Engineer: What surface does this minibinder cover on its target, NAD(P)H-dependent oxidoreductase subunit E?

The target sequence, possibly one domain of the protein, is MTVLSEHILEEIRDLPSKFPQPRSAVMPALDLAQEELGHLTPEAMTEVAHELQLDPGYVEGVATFYTLFHLAPTGKHRFYVCTNLSCMLRGADDVVARLKSEIGVHEPGEVSKDGLFSYEEVECLGACEYAPMCRVDHAYHYDLTPDSIARLVAERRNGGSAVAAPKKARAPRKRKADA

The starting binder is GEAVYYLYSRIFYFYRNGGSREERRRQLIEIVQRLSGASPRERRMIRFHLRLLRRYFRERSYDVYKLLHWIQFALFH

Co-folded model of the target and the binder:
């Protein structure tokens, strides 16, 4: 009994032959798994590894190293807020405080009670002119203020029903994005 | 070089035309297949420019940023 659907397992199985080195398929395979499940569980990563004929530990290592992957449940809408020093000097701390208040969480990685929101803190290595900034899902927002991030939250409450994710109380992992 | 020009052309094409998750995988495959035969000198230049492109797109397009990481992994793991 697998956690990934047979359709997704077949897509993963078909990936390695399309690359000069079959191991190159790990990143898109993990992405397929994450899209289906919302985040990567140990069971899902083992299934990916089996389809790619790779060591499960190797696949888990890739998933853990890259911030592209979520290893714990997240909110339906995910905020990624830059908290580098230059962003903090431009008021990112006030923006984060307002975000936490609006979505009802106390720590990065925590999922709101309604399952709609979570946030992460990320390091920005090259876009200080846009600070304070965040990404919400796939959309970037710049020159943030406490009021503007509150509007981003309100828009997403108004626009969707959340598929509730289990609340995660574990301390979030802050990861540096590679530049 | 020709390999770096190819990389930039494909990345900016993907950025301008926006793509589905399937299109991102297709672009990954095509780019990796083309660039895997690059000389050692070309590979060093590709690695350097992948870093510049990841920095440029980190705050501009998450879909392109993901593709660049996938290419980096596939070519240099």
């Amino acid at each position: 009994m697998t956690v990934l659907s047979e359709h997704i397992l077949e897509e993963i199985r078909d990936l390695p032959s399309k690359f000069p080195q079959p191991r190159s398929a790990v990143m898109p395979a993990l992405d397929l798994a994450q899209e289906e499940l919302g985040h990567l569980t140990p069971e899902a990563m083992t299934e990916v590894a089996h389809e790619l004929q790779l060591d499960p530990g190797y696949v888990e290592g890739v998933a853990t190293f890259y911030t592209l992957f979520h290893l714990a449940p997240t909110g339906k809408h995910r905020f990624y807020v830059c908290t580098n020093l230059s962003c903090m000097l431009r008021g990112a701390d006030d923006v984060v405080a307002r975000l936490k208040s609006e979505i009802g969480v106390h720590e990065p990685g925590e999922v709101s009670k309604d399952g709609l929101f979570s946030y992460e803190e990320v390091e920005c290595l090259g876009a200080c002119e846009y600070a304070p900034m965040c990404r919400v899902d796939h959309a970037y927002h710049y020159d943030l203020t406490p009021d503007s991030i509150a509007r981003l939250v309100a828009e997403r409450r108004n626009g969707g029903s959340a598929v509730a994710a289990p609340k995660k109380a574990r301390a979030p992992r802050k990861r540096k994005a590679d530049a | 070089g020709e390999a770096v020009y190819y990389l930039y052309s494909r990345i900016f094409y993907f950025y301008r035309n926006g793509g589905s998750r399937e299109e991102r995988r297709r672009q990954l495959i095509e780019i990796v297949q083309r660039l895997s035969g690059a000389s050692p000198r070309e590979r060093r230049m590709i690695r350097f420019h992948l870093r510049l492109l990841r920095r440029y797109f980190r705050e501009r397009s998450y879909d392109v940023y993901k593709l660049l990481h996938w290419i980096q992994f596939a070519l240099f793991h």

Analyst: It covers a helical face and neighboring strands and loops. Binder helix 2 lies over target F19, P20 and P28, with arginines reaching E11, D31 and E35. Helix 4 runs from target Y140 past L68 to M27. All structures and outcomes here are model predictions, not experimental findings.

Engineer: The starting binder is the reference until something beats it. What about R to A at position 58 with Y to E at 62?

Analyst: The calculation strongly disfavors the pair. Position 58, in helix 3, keeps its backbone hydrogen bond to target Y140. In helix 4, Y62 lies against target L68, R135, H138 and Y140. Glutamate forms a salt bridge with R135 but leaves L68, so charge pairing may be a poor substitute for the ring.

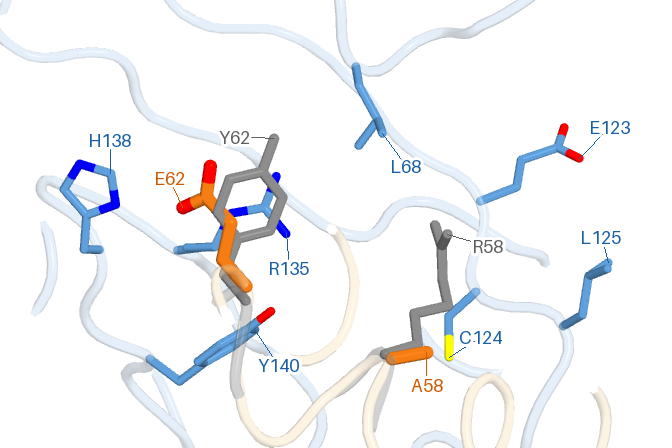
Y62E and R58A near target L68, R135 and Y140, with old side chains gray, new ones orange and target residues blue. Throughout, dashed lines are the polar contacts of just the one model drawn; the description keeps to bonds found in a majority of the models.

Engineer: Next come R to V at 54, E to M at 59 and D to Y at 63.

Analyst: These are strongly disfavored. Position 54 has no lasting contact either way. Loop residue 59 trades target A127 and a backbone hydrogen bond to Y142 for contacts including V122 and M133. Y63 rests on target H138 without aspartate's hydrogen bond, and helix 2 loses some packing. No swap can be singled out.

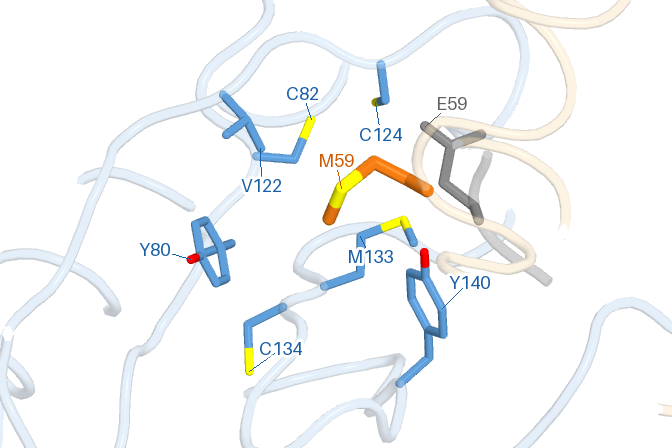
E59M near target V122, C124, M133 and Y140.

Engineer: And I to P at 29, Y to I at 65 and F to E at 73?

Analyst: The calculation heavily disfavors them. The binder shifts, and although P29 still meets target K18 and F19, proline may strain helix 2. In helix 4, I65 loses target L68. E73 hydrogen-bonds to target Y58 and Y66 but brings charge into the largely nonpolar site that F73 fills.

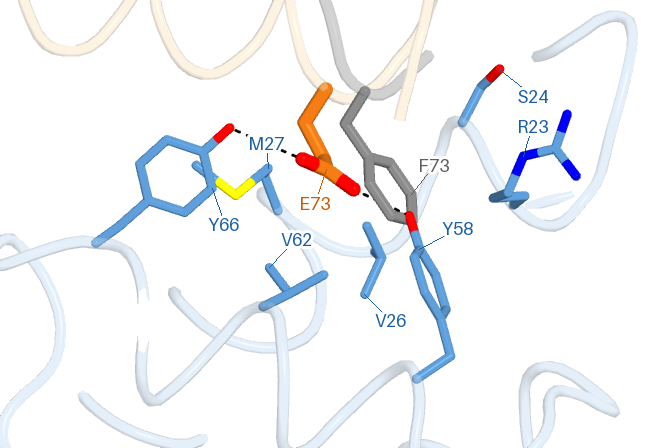
F73E among target V26, M27, Y58, V62 and Y66.

Engineer: How do I to M at 29, R to M at 54 and D to S at 63 fare?

Analyst: They are strongly disfavored, with no reliable placement of the binder. In the reference, I29 touches target K18 and F19, and D63 bonds to H138. Disturbing either could matter, but the new contacts are unknown.

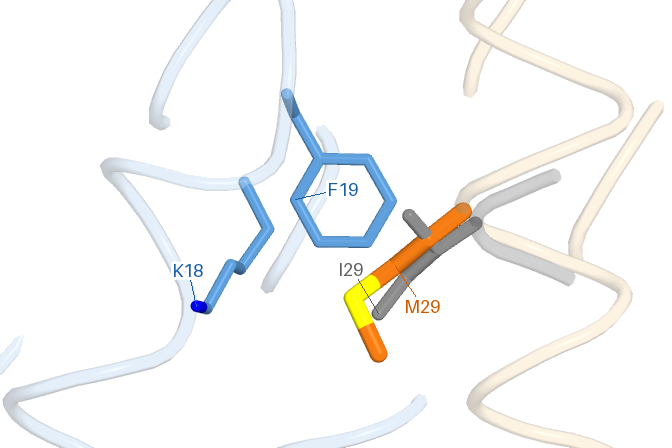
I29M beside target K18 and F19.

Engineer: What of R to E at 21, R to T at 58 and D to P at 63?

Analyst: This trial is also heavily disfavored, and its binding arrangement is uncertain. R21 in helix 2 pairs with target D31 and E35, which would probably repel glutamate. Proline could also disturb helix 4, while threonine's effect is unclear.

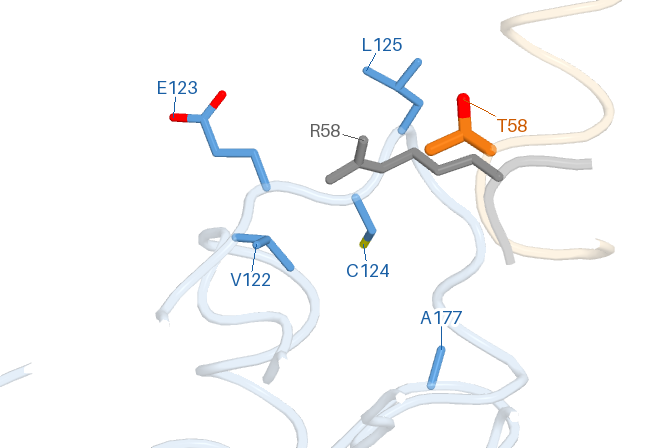
R58T near target V122, E123, C124 and L125.

Engineer: Take R to V at 51 with F to I at 73.

Analyst: The calculation disfavors that by a wide margin. Position 51 in helix 3 makes no persistent contact. I73 retains target M27 and Y66 but loses V26 and V62, suggesting that it underfills the site. Binder R25 also loses its salt bridge to target E11.

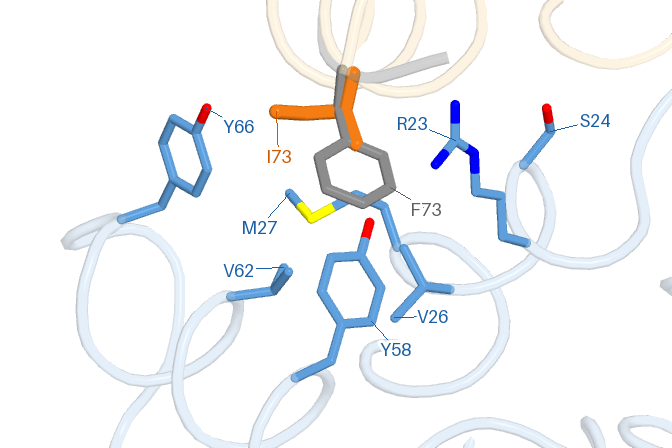
F73I among target V26, M27, V62 and Y66.

Engineer: What about R to K at 58, S to D at 61 and K to R at 66?

Analyst: They are disfavored. K58 adds contacts with target E123 and L125, and R66 in helix 4 adds E35 and L68 to its pairing with D31. Loop position 61 only grazes target Y140 either way. Binder E59 loses target A127, but the contacts do not readily explain the result.

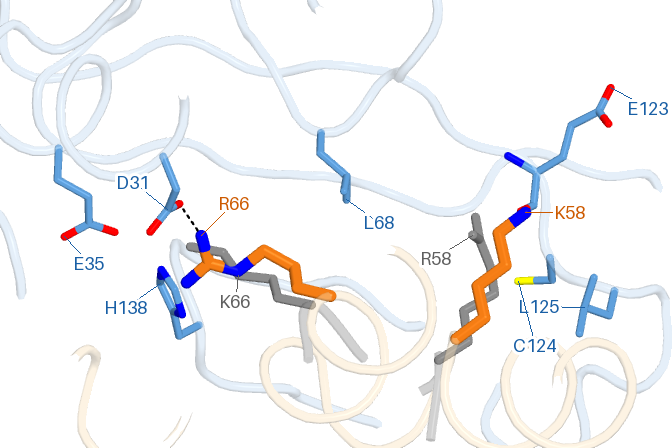
R58K and K66R with target D31, E35, L68, E123 and L125.

Engineer: Then Y to M at 62 and Y to F at 65?

Analyst: The pair is strongly disfavored, and the model cannot settle on a complex. Both tyrosines touch target L68 in the reference. Losing the ring at 62 or the hydroxyl at 65 may be responsible.

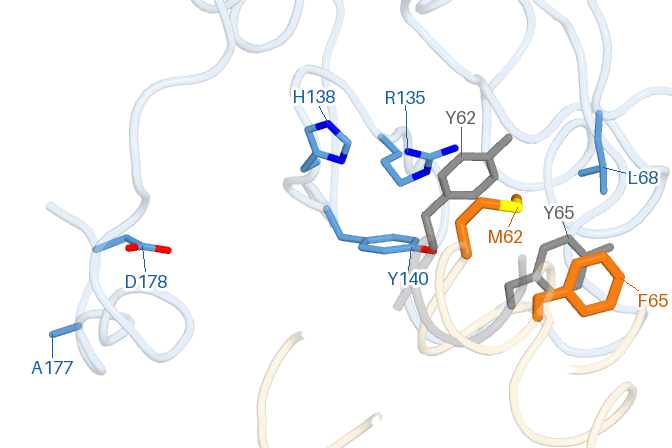
Y62M and Y65F near target L68, R135, H138 and Y140.

Engineer: How about I to L at 29, R to Y at 55 and F to I at 73?

Analyst: These are heavily disfavored, without a dependable pose. R55 in helix 3 has no regular partner in the reference, whereas I29 and F73 both cover nonpolar surface. F73I recurs, but again with other swaps, so its own cost is unknown.

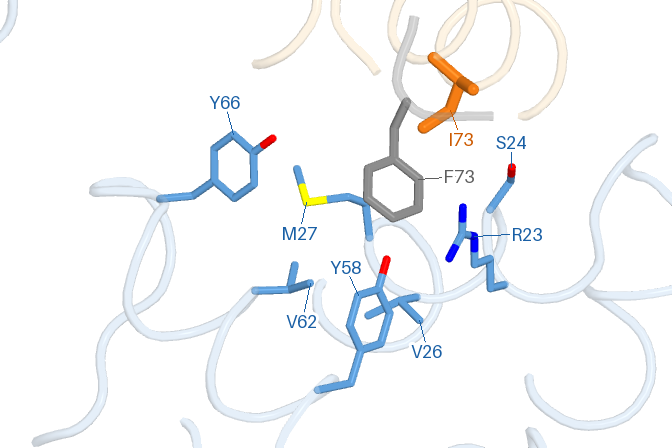
F73I near target V26, M27, Y58, V62 and Y66.

Engineer: Next are L to A at 28, Q to N at 33 and R to A at 58.

Analyst: The calculation favors this trial, and all three swaps enter the reference. In helix 2, A28 gives up leucine's contact with target P28 and only brushes F19. N33 keeps the hydrogen bond to the target K18 backbone and, along with binder V32, gains P20. Smaller side chains may let the helix sit better. A58 keeps its backbone bond, which needs no arginine.

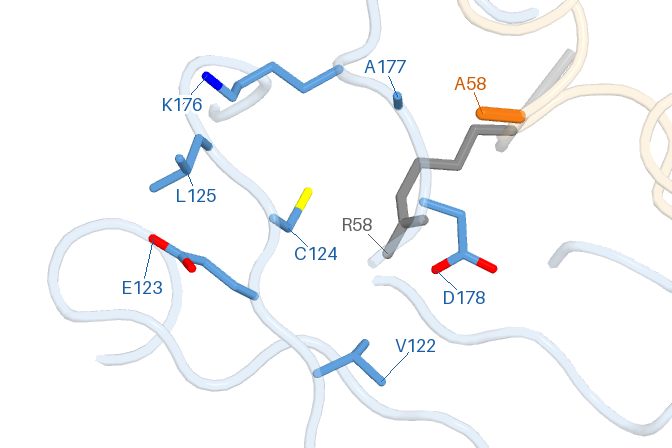
R58A near target V122, E123, C124 and L125.

Engineer: From there, A to L at 58, R to Y at 60 and F to R at 73?

Analyst: That is strongly disfavored, and the binder's position is unresolved. The swaps enlarge residue 58, replace a loop arginine touching target P172, and put charge where F73 meets nonpolar side chains. That charge is a plausible cause.

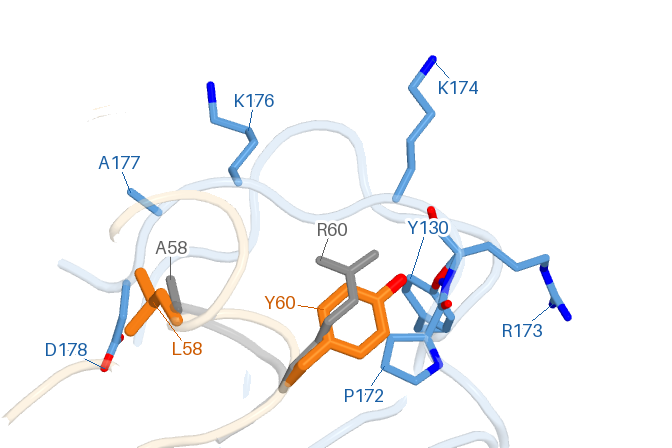
R60Y and A58L, overlaid on the earlier design's pose, near target Y130, P172 and A177.

Engineer: What about R to Y at 25, Y to A at 62 and F to W at 73?

Analyst: The calculation disfavors them by a large margin. In helix 2, Y25 exchanges the target E11 salt bridge for hydrogen bonds, and W73 keeps phenylalanine's partners while adding target Y58. A62, however, retains only R135, losing L68 and H138, which may outweigh those additions.

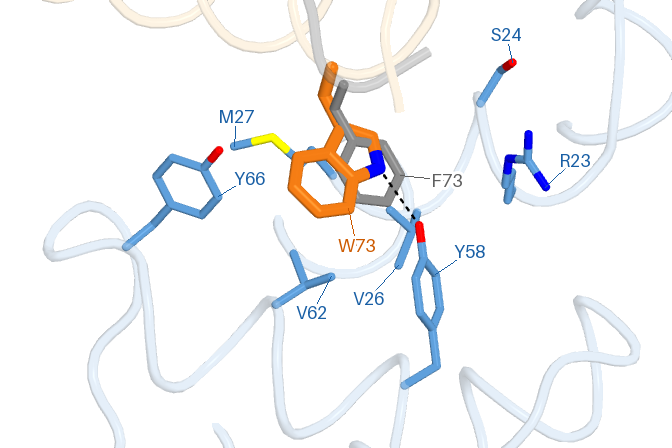
F73W among target V26, M27, Y58, V62 and Y66.

Engineer: And R to V at 25 with E to A at 59?

Analyst: This pair is favored and joins the reference. V25 gives up target E11, P28 and L32 and just skims L15, so that salt bridge appears dispensable. A59 keeps the backbone bond to target Y142 and nestles against A127 and M133, while binder Y62 gains a backbone bond to Y140. A small nonpolar residue may seat this loop better, though the credit cannot be divided.

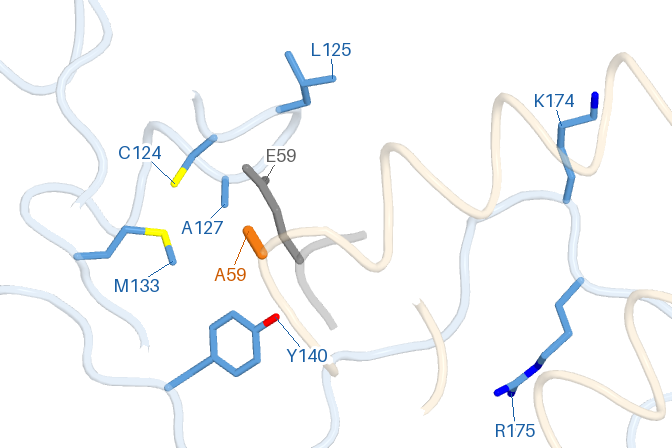
E59A near target A127, M133 and Y140.

Engineer: What happens with S to D at 20 and R to E at 41?

Analyst: They are strongly disfavored. Neither position, in a loop and helix 3 respectively, holds a target contact before or after. Yet the binder moves, and its N33 loses target P20. Direct contacts offer no cause, though the added negative charge might act indirectly.

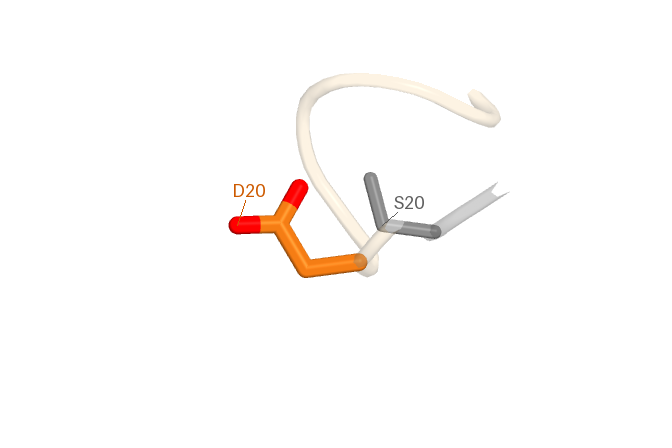
S20D, with no target residue close enough to be drawn.

Engineer: How about Y to A at 5, Y to P at 62 and Y to D at 65?

Analyst: The calculation disfavors the set. Position 5 in helix 1 stays off the interface. P62 keeps target R135, H138 and Y140 but loses the backbone bond, and neither it nor D65 reaches L68. The binder shifts, perhaps because those rings help position it.

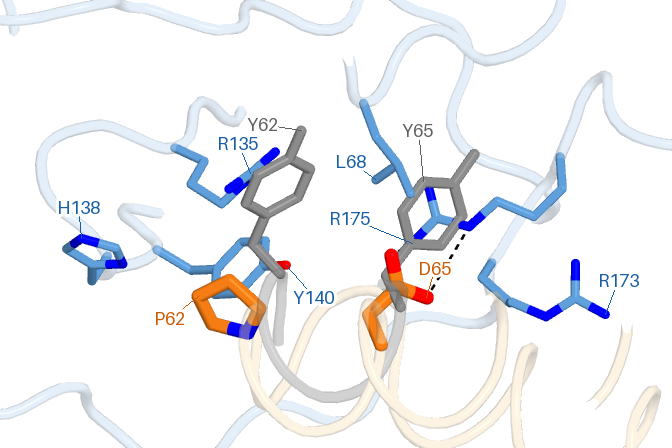
Y62P and Y65D near target L68, R135, H138 and Y140.

Engineer: Then L to T at 53, R to I at 55 and S to L at 61?

Analyst: These are heavily disfavored, leaving no trustworthy complex. In the current reference, R55 leans on target L125 and S61 lightly meets Y140. L53 in helix 3 has no stable target contact and might support the fold. The cause remains open.

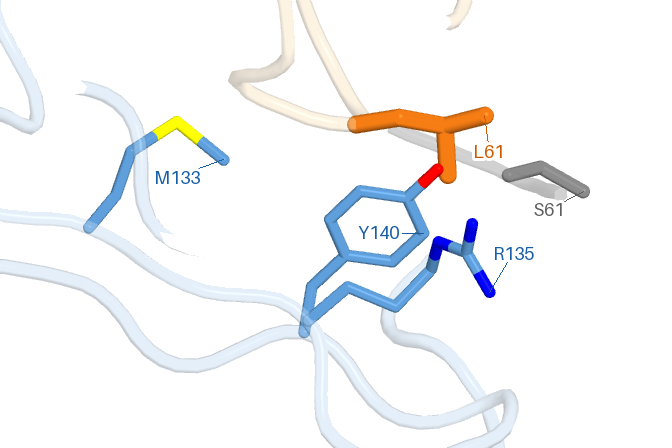
S61L, overlaid on the earlier design's pose, near target M133, R135 and Y140.

Engineer: And R to K at 16 with R to Y at 60?

Analyst: The calculation is about neutral, so the reference stands. Position 16 in helix 1 has no steady partner, and either side chain at 60 rests against target Y130.

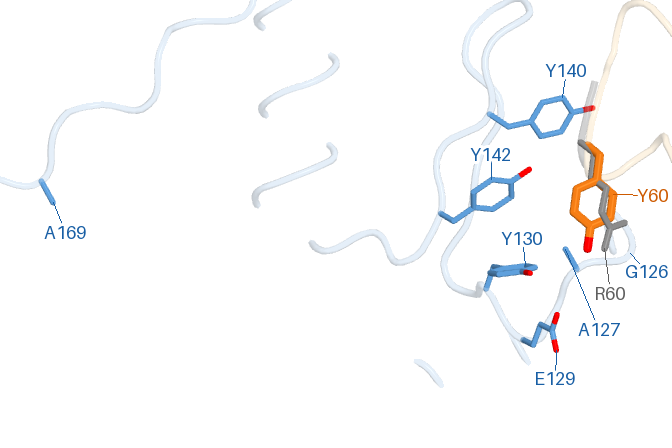
R60Y near target A127, E129 and Y130.

Engineer: Which design comes out best, and what does this target want?

Analyst: The best carries V25, A28, N33, A58 and A59. It is favored over the start, with a confidently predicted interface.

Its sequence is GEAVYYLYSRIFYFYRNGGSREERVRQAIEIVNRLSGASPRERRMIRFHLRLLRRYFAARSYDVYKLLHWIQFALFH

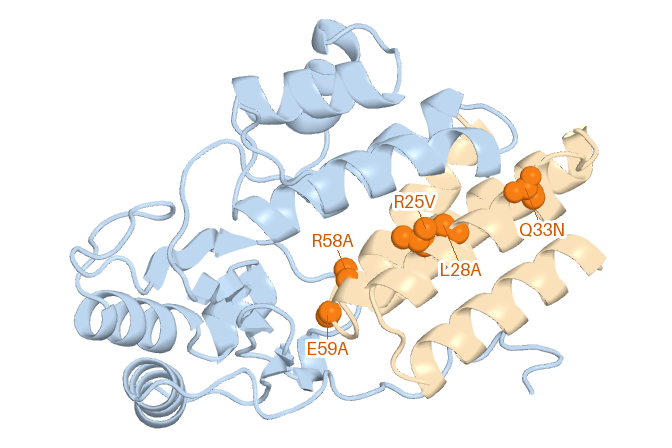
The final complex, with the target pale blue, the binder pale orange and side chains that differ from the start as orange spheres.

Analyst: The predictions favor a binder with aromatic residues along helix 4: Y62 and Y65 around target L68, W70 over M27 and P28, and F73 against V26, V62 and Y66. Binder I29, V32 and N33 cover target K18 to P20, while positive R21, R24 and K66 meet the acidic patch around D31 and E35. Small side chains appear to suit 25, 28, 58 and 59, with the last two bonding through their backbones to target Y140 and Y142.

Since every trial combines swaps, these preferences are inferences. They argue against removing the ring at 62, shrinking or charging 73, reversing the charge at 21, putting proline in the contacting helices, and assuming that more contacts mean better predicted binding.